# Nanobody design against a Campylobacterales ParE-like toxin

The target is a type II toxin-antitoxin system ParE-like toxin domain-containing protein from Campylobacterales.

Target sequence: MIFKEEFHPKIKSDLKQIDKGVVEKIKILHLNNILQDPCRYEPLKGSLSNLYSYHFRENKVEYRIAYEVKEETVIFYYMIGKRENLYKNIETRI

Starting nanobody, numbered sequentially like the target: QVQLQESGGGLVQAGGSLRLSCAASGRTFSDLIMGWFRQAPGKEREFVAAISSGGRFTYDADSVKGRFAISRDNAKNTVYLQMNSLKPEDTAVYYCAAGYTSFLPDDESYYVYWGQGTQVTVSS

This is the structural model for those sequences.
């Protein structure tokens, strides 16, 4: 199955706050890891448990990619950012 | 394979409106991210707007935000660009495009299918 990938519009601003070298790694490595097995990663807590959090570390910084899997064919990405920003901001995007 | 055909271009006075249509033929229009790009003479092609496959998300270039609205009708396999408050700087050939991801919706390399373009001319 091929997944379609759809990104929340505010991810554009998320990426502007991330080093360009790390954005390239997100593009060529981390998004592909998610596509290989999107349901293998950690669900978020509580009312957000239908979302997943992919974790990675680049240049000693902890990052999170928050996303949802719909109908086993579509991945909706809500946020890409540093670990400390995820829980602070994600509810405004759901 | 998907074929895209734009229509609705033409000559309009500044401040006016136009609605572009892009009809898709072939399979699975409802699976595609749809976008509009434009190219003015002597300039590089630039992103205008895009819409997710279900229509949940829209993406607009800053230069057209608030003036242009992208929409789609999956039953008719058609995407639209409503252009209001047109300016002479909006004069360009407008291209419809389709792809499978909206990671960077303004990145042309993510769009796999392209139409031939329709001319929009805005007179002052």
């Amino acid at each position: 199955m091929i997944f379609k990938e759809e990104f929340h519009p505010k991810i554009k601003s998320d990426l502007k706050q991330i080093d360009k070298g790390v954005v390239e790694k997100i593009k060529i490595l981390h998004l592909n890891n998610i596509l290989q097995d999107p349901c293998r990663y950690e669900p978020l807590k509580g009312s957000l448990s239908n979302l997943y959090s992919y974790h990675f570390r680049e240049n000693k910084v902890e990052y999170r990619i928050a996303y949802e899997v719909k109908e086993e064919t579509v991945i909706f990405y809500y946020m890409i950012g540093k670990r400390e920003n995820l829980y602070k901001n994600i509810e405004t995007r759901i | 394979q998907v074929q895209l055909q734009e229509s609705g271009g033409g000559l309009v006075q500044a401040g006016g409106s136009l609605r572009l249509s892009c009809a898709a033929s072939g399979r699975t229009f409802s699976d595609l991210i749809m976008g509009w790009f434009r190219q003015a003479p002597g300039k590089e092609r630039e992103f205008v707007a895009a819409i997710s496959s279900g229509g949940r998300f829209t993406y607009d270039a800053d230069s057209v935000k608030g003036r242009f609205a992208i929409s789609r009708d999956n039953a008719k396999n058609t995407v639209y660009l409503q252009m209001n408050s047109l300016k002479p700087e909006d004069t360009a050939v407008y291209y419809c495009a389709a792809g499978y991801t909206s990671f960077l919706p303004d990145d042309e390399s993510y769009y796999v299918y392209w139409g031939q373009g329709t001319q929009v001319t805005v007179s002052s």

All structures and binding outcomes here are predictions from modelled interfaces, and none is measured.

## Round 1: Y59V, Y100W and F103Y

Predicted affinity for Y59V, Y100W and F103Y is compromised relative to the starting design, which remains the baseline, or best design so far. The variant has no reliable pose. In the baseline, Y59 in CDR2 hydrogen-bonds to the backbone of target F7 and rests on P9, while Y100 in CDR3 pairs its backbone with target E5. Binder F103 lies against target F7 and the helical residues L15, I26, K27 and L31. Valine cannot supply the tyrosine's hydrogen bond, and a hydroxyl at 103 may suit these largely nonpolar surroundings poorly.

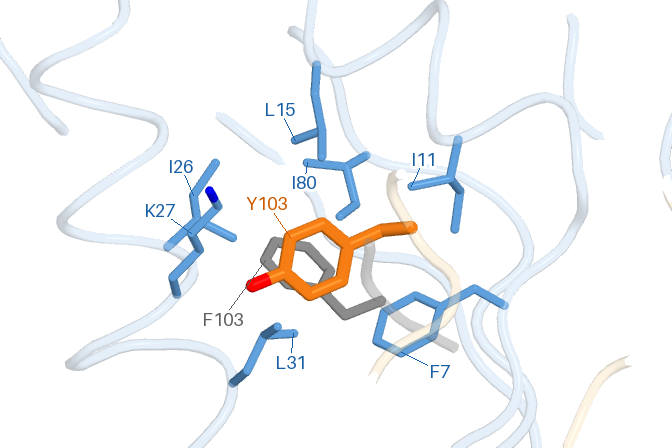
F103Y near target F7, L15, I26, K27 and L31, with the old side chain gray, the new one orange and the target's residues blue. Only one of the repeated predictions is pictured each time, with dashes for its possible hydrogen bonds; the text goes by what most predictions agree on, which may be fewer bonds.

## Round 2: Y100L and S102T

On this prediction, Y100L with S102T would leave binding about the same, so the baseline stands. Both CDR3 positions lose their backbone pairing with E5 on the target's strand, although T102 keeps the hydrogen bond to the backbone of target F7. Neither the E5 pairing nor the ring at 100 appears essential.

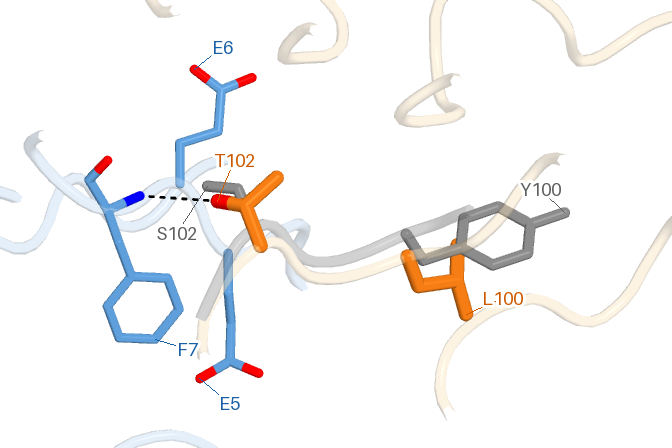
S102T and Y100L beside target E5, E6 and F7.

## Round 3: G99S and Y100R

Engineered into the baseline, G99S and Y100R preserve predicted binding and are not retained. Binder position 99 has no stable target contact as glycine or serine, and R100 only grazes target E5, forming no salt bridge. Position 100 probably tolerates such different side chains because its original bond comes from the backbone.

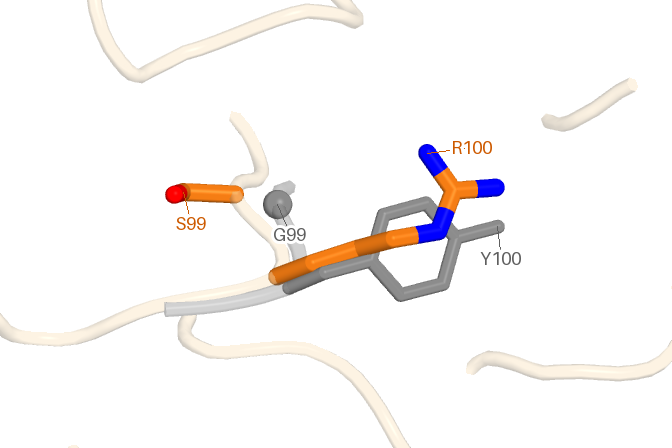
Y100R and G99S, with no target residue close enough to be drawn.

## Round 4: R56F, Y59V and T101Y

Under R56F, Y59V and T101Y, predicted affinity goes down, and the baseline is kept. No dependable pose emerges. Binder R56 normally lies against target Y78 and hydrogen-bonds to it, a bond that phenylalanine's side chain cannot make. Y59V again removes a bonding hydroxyl, and T101Y adds bulk where the binder only brushes target E5 and F7. Any of these could contribute.

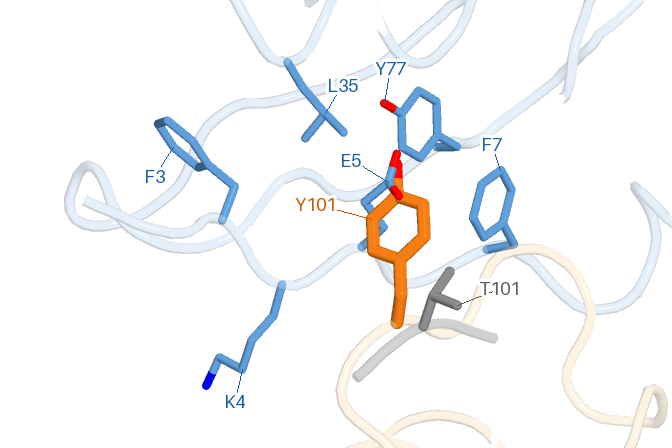
T101Y, laid onto the baseline pose, near target K4, E5, F7 and Y77.

## Round 5: F57L, Y59F, Y100N and F103N

With F57L, Y59F, Y100N and F103N, predicted affinity is compromised, and the changes are dropped. The model cannot place this variant with confidence. In the baseline, binder F57 covers target F7, H8, P9 and F76, a surface rich in rings that leucine may fill less well. Asparagine at 103 brings a small polar group to a hydrophobic patch, and F59 lacks the hydroxyl that bonds to the target backbone.

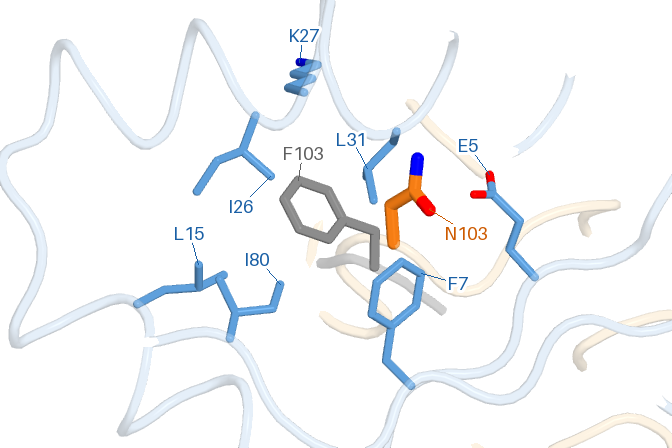
F103N, laid onto the baseline pose, among target F7, L15, I26, K27 and L31.

## Round 6: S53W and D106E

On this prediction, S53W and D106E would make binding stronger, and the pair enters the baseline. In CDR2, W53 gives up serine's backbone bond to target E6 but still hydrogen-bonds to that residue, and it spreads over K4, E6 and V74. In CDR3, D106 scarcely reaches target K12, whereas E106 lies against it and forms a salt bridge, plausibly through its extra methylene. Binder Y110 also gains a hydrogen bond to target K27. The share due to each change is unknown.

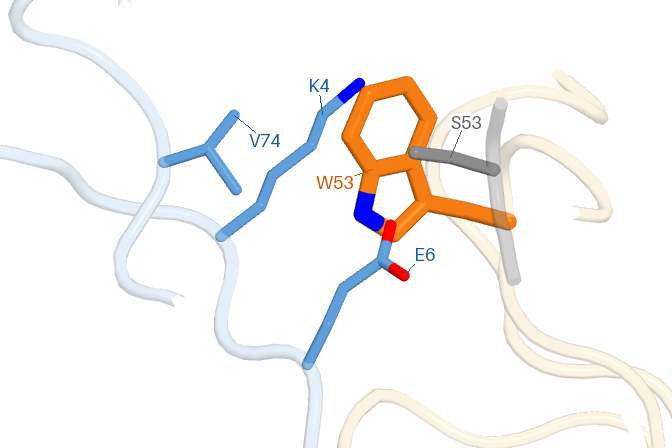
S53W against target K4, E6 and V74.

## Round 7: F57H, T58P, Y59E and S102F

Introduced into the baseline, F57H, T58P, Y59E and S102F greatly loosen predicted binding and are discarded. The pose is unresolved. Binder F57 and Y59 ordinarily cover the target around F7 and P9, and histidine and glutamate make that covering more polar. Proline may distort the CDR2 backbone between them, while F102 may crowd target E5 to F7, which serine only skims.

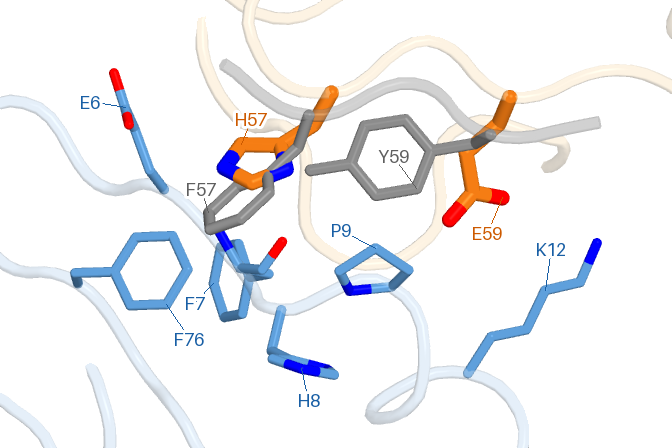
F57H and Y59E near target E6, F7, H8, P9 and F76.

## Round 8: R56I, Y59V, F103W and Y110R

Under R56I, Y59V, F103W and Y110R, predicted affinity falls sharply, leaving the baseline in place. No trustworthy pose is available. The new side chains at 56 and 59 cannot reproduce the hydrogen bonds to target Y78 and F7. Tryptophan may be too large for the patch that F103 occupies, and R110 puts a positive charge where tyrosine meets target K27.

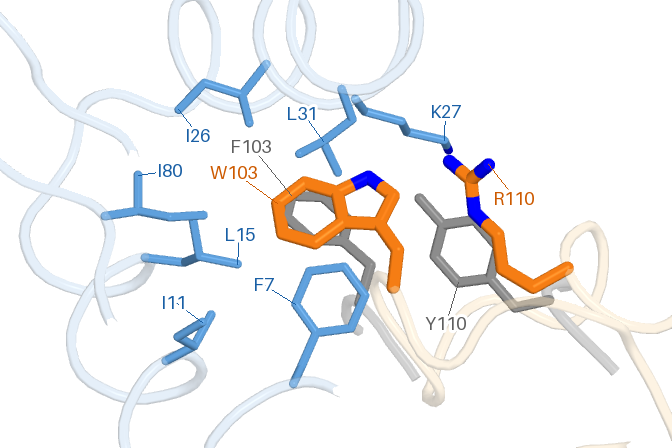
F103W and Y110R near target F7, L15, I26, K27 and L31.

## Round 9: S52K, F103H and Y110E

Predicted affinity for S52K, F103H and Y110E is severely compromised, and none is kept. Charge alone might recommend lysine at 52, where serine hydrogen-bonds to target E6, and glutamate at 110, beside target K27. Yet the variant finds no credible pose. Lysine may lack room, and the more polar histidine may be a poor partner for target L15, I26 and L31.

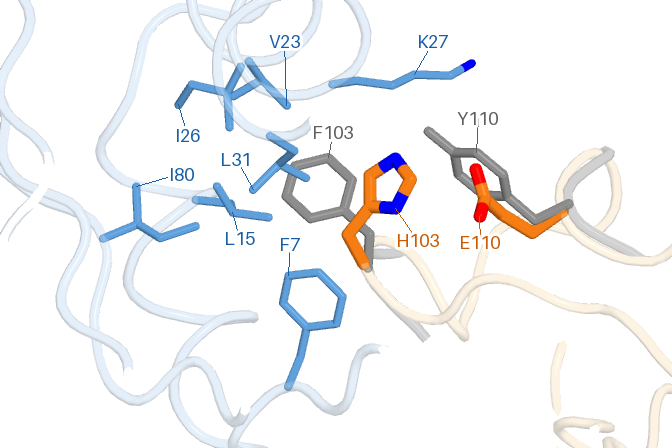
F103H and Y110E, laid onto the baseline pose, near target F7, L15, V23, K27 and L31.

## Round 10: S52G, F103M and L104F

On this prediction, S52G, F103M and L104F would make binding much stronger, and all are carried forward. M103, flexible and nonpolar, retains contact with target F7, L15, K27 and L31 but loses V23 and I26. F104 settles against target L15 and K27, where leucine only grazes L15. Binder Y110 no longer packs against K27, though its hydrogen bond survives.

G52 forfeits serine's hydrogen bond to target E6, but its neighbours gain: binder R56 adds a backbone bond to E6 and a salt bridge with target E68, and binder F57 reaches target Y78. Removing the side chain at 52 may let CDR2 sit closer, although no change is tested alone.

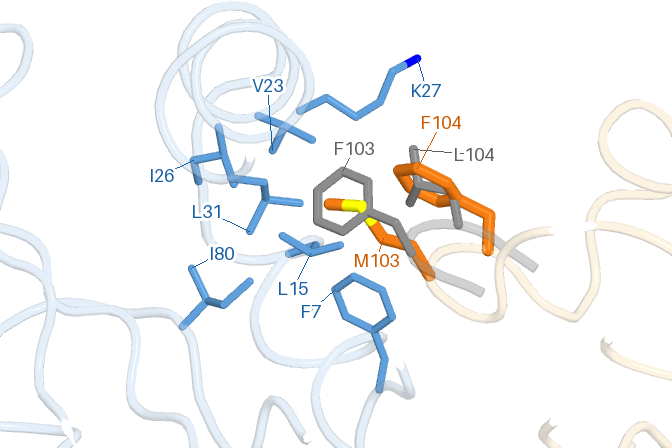
F103M and L104F among target F7, L15, V23, I26, K27 and L31.

## Round 11: W53Y, R56H and T58P

Built into the baseline, W53Y, R56H and T58P markedly loosen predicted binding, so the baseline holds. The variant's placement is uncertain. Histidine is shorter than arginine and mostly neutral, and probably cannot reproduce the links from R56 to target E68 and Y78. Tyrosine offers target K4 and V74 a smaller ring, and proline may again strain CDR2.

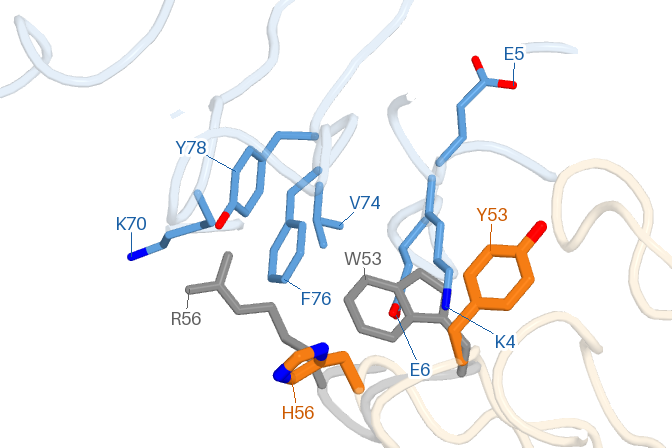
W53Y and R56H near target K4, E6, V74, F76 and Y78.

## Round 12: I33L, M103L and E106N

Under I33L, M103L and E106N, predicted affinity drops steeply, and the changes are set aside. L103 still meets target F7 and L15 but loses K27 and L31, suggesting that hydrophobicity needs the right shape and reach here. The neutral N106 loses the salt bridge with target K12, and binder Y110 loses its hydrogen bond to K27. Position 33 in CDR1 has no lasting target contact before or after, so the losses in CDR3 are the likelier cause.

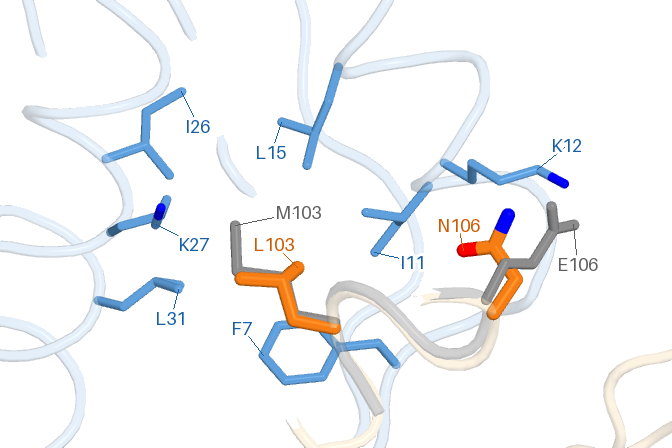
M103L and E106N near target F7, K12, L15, K27 and L31.

## Round 13: G55D, R56G, Y59H and M103I

With G55D, R56G, Y59H and M103I, predicted affinity is heavily compromised, and the baseline is unchanged. No reliable pose results. Glycine at 56 removes the side chain that meets target E68, F76 and Y78, and D55 places an acid near target E6. Histidine may fall short of the backbone that Y59 bonds to, while the branched isoleucine may lack methionine's reach.

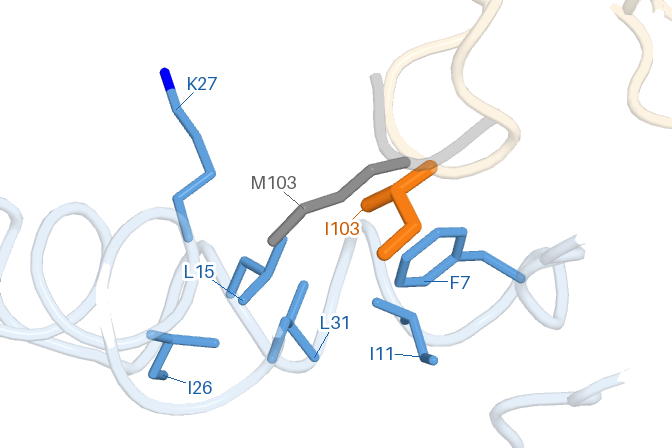
M103I, laid onto the baseline pose, near target F7, L15, K27 and L31.

## Round 14: G54Q, G55N, Y59F and S102T

On this prediction, G54Q, G55N, Y59F and S102T would make binding weaker, and they are not adopted. F59 still rests on target P9 but loses the hydrogen bond to the backbone of F7, which T102 continues to bond. Binder Q54 and S30 gain backbone bonds to target E6 and K4, respectively, and N55 makes no consistent contact. Meanwhile binder W53 leaves target V74, and R56 loses its backbone bond to E6. The missing hydroxyl and a rearranged CDR2 are both plausible causes.

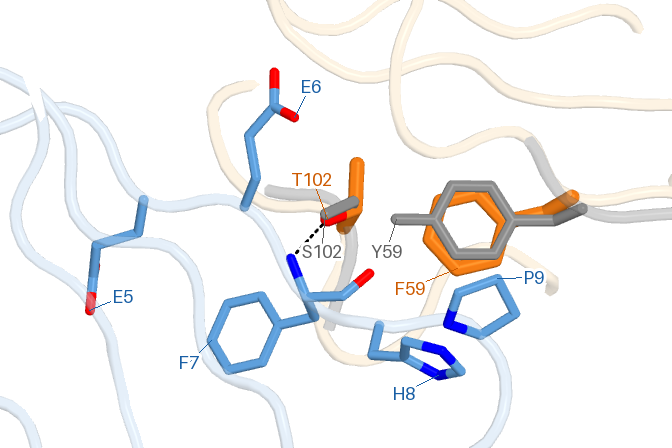
Y59F and S102T beside target E5, E6, F7, H8 and P9.

## Round 15: S30D, T101F and M103K

Placed in the baseline, S30D, T101F and M103K loosen predicted binding considerably and are discarded. The pose cannot be trusted. Lysine at 103 would carry a charge among target F7, L15 and L31, and close to the like charge of K27. F101 adds bulk near target F7, and any attraction between binder D30 and target K4 seems insufficient to compensate.

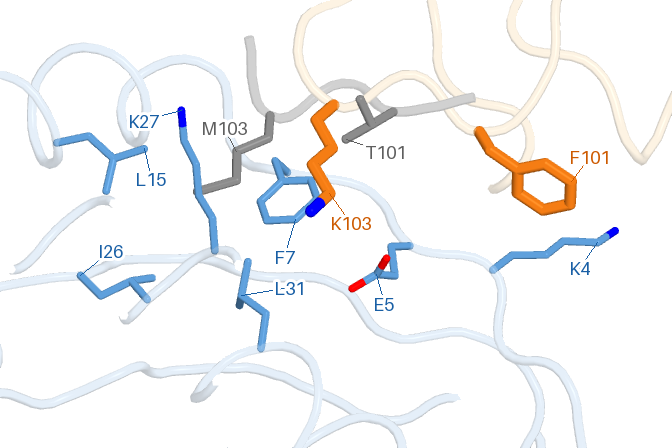
M103K and T101F near target E5, F7, L15, K27 and L31.

## Round 16: S30W, G52L, R56K and S102L

Under S30W, G52L, R56K and S102L, predicted affinity goes far down, and the baseline stays. The model settles on no clear pose. Binder positions 30, 52 and 102 all grow beside the target's K4 to F7 strand, where space may be limited. Lysine keeps the charge at 56 but lacks the flat guanidinium group that may help arginine engage target F76 and Y78.

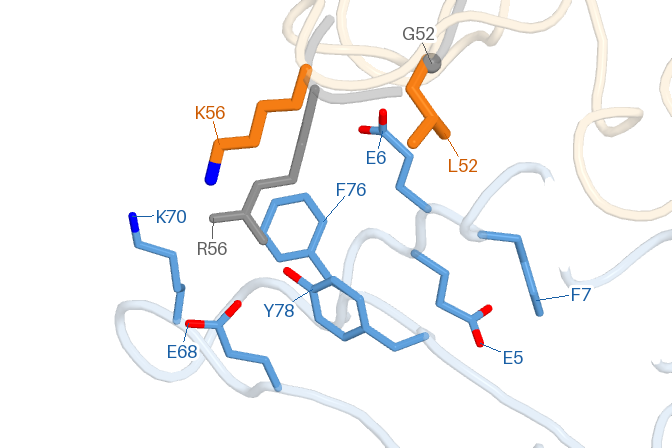
R56K and G52L, laid onto the baseline pose, near target E6, E68, F76 and Y78.

## Round 17: I33A, W53S, G54Q and M103F

Predicted affinity for I33A, W53S, G54Q and M103F is improved, and this variant becomes the baseline. The restored S53 only brushes the target, while Q54 bonds through its backbone to target E6 and takes up V74 and F76. That packing is absent in round 14, where W53 is present, so the smaller neighbour may make room. F103 meets the same target residues as methionine, and A33 stays off the interface.

Binder R56 loses its salt bridge with target E68, S102 its bond to F7, and F104 its packing on L15. The contacts therefore explain the gain only in part.

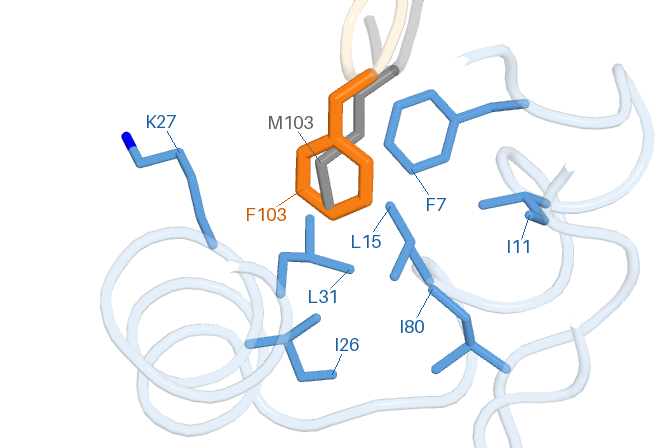
M103F among target F7, L15, K27 and L31.

## Round 18: G55L, F57H, S102D and F103I

On this prediction, G55L, F57H, S102D and F103I would make binding much weaker, and none is retained. There is no dependable pose. Binder F57 now spans target E6 to P9, F76 and Y78, which histidine may cover poorly. D102 brings an acid near target E5 and E6, L55 may restrict the CDR2 turn, and I103 replaces a flat ring with a shorter, branched group.

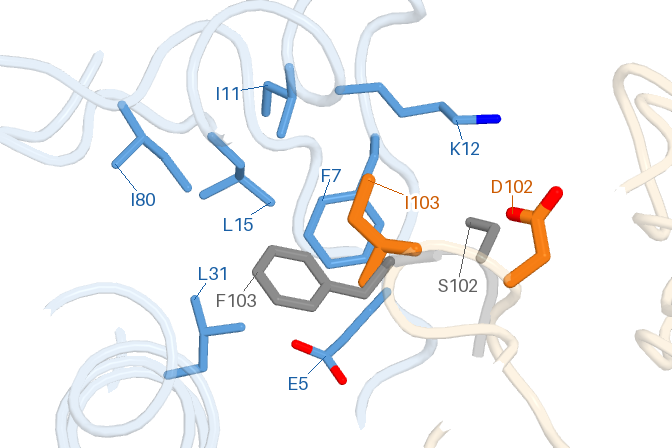
F103I and S102D near target E5, F7, L15 and L31.

## Round 19: G52T and F57L

Engineered into the baseline, G52T and F57L greatly loosen predicted binding, and the baseline stands. The variant again lacks a convincing pose. Threonine adds a branched side chain close to target E6, and leucine removes the ring that lies against target F7, H8, F76 and Y78. Crowding, lost packing or both could be responsible.

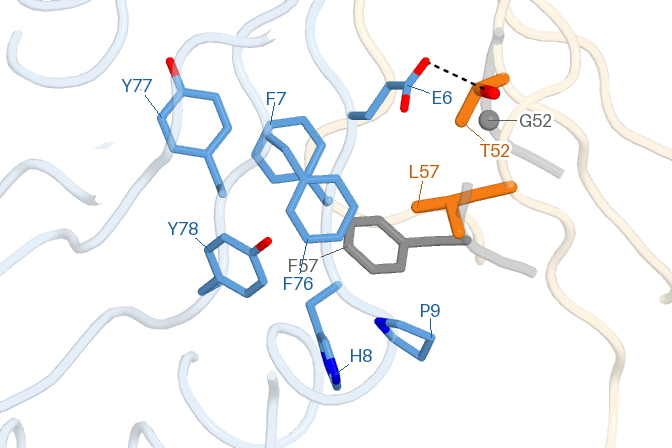
F57L and G52T near target E6, F7, H8, P9, F76 and Y78.

## The final design and the target's preferences

The best design comes from round 17 and differs from the start by I33A, S52G, G54Q, L104F and D106E. It has a confidently modelled interface and is predicted to bind far more strongly than the starting nanobody.

Final sequence: QVQLQESGGGLVQAGGSLRLSCAASGRTFSDLAMGWFRQAPGKEREFVAAIGSQGRFTYDADSVKGRFAISRDNAKNTVYLQMNSLKPEDTAVYYCAAGYTSFFPEDESYYVYWGQGTQVTVSS

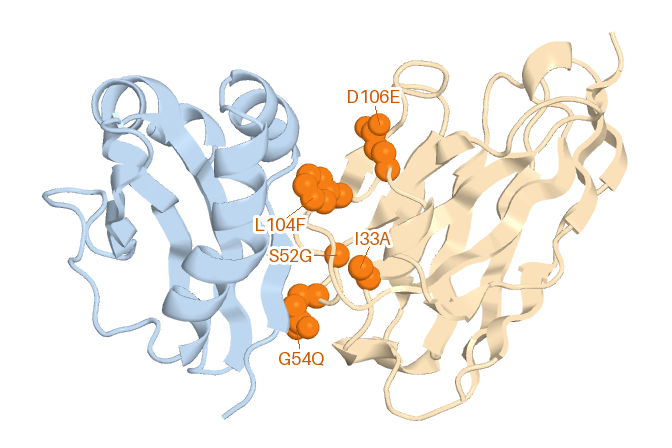
The whole final complex, with the target pale blue, the binder pale orange and the side chains that differ from the start as orange spheres.

The predictions favor a CDR2 that lies close along the target's strands. Binder Q54, R56 and F57 all bond through their backbones to target E6. Glutamine at 54 covers V74 and F76, arginine at 56 meets F76 and Y78, and phenylalanine at 57 spans the ring-rich surface around H8. Tyrosine at 59 supplies both a ring for P9 and a hydroxyl for the F7 backbone. Every variant that replaces R56, F57 or Y59 fares worse, though always with other changes present.

In CDR3, the predictions favor phenylalanine or methionine at 103, against target F7, L15, K27 and L31, and phenylalanine at 104 accompanies a large gain. Target lysines offer polar anchors around this core: K4 for binder D31, K12 for E106 and K27 for Y110. Position 100 is comparatively permissive.

The modelled results argue against anything larger than serine at 52, bulk at 101, bulk or charge at 102, proline at 58, and polar, oversized or branched aliphatic side chains at 103. Because changes come in groups, these preferences remain inferences about individual positions.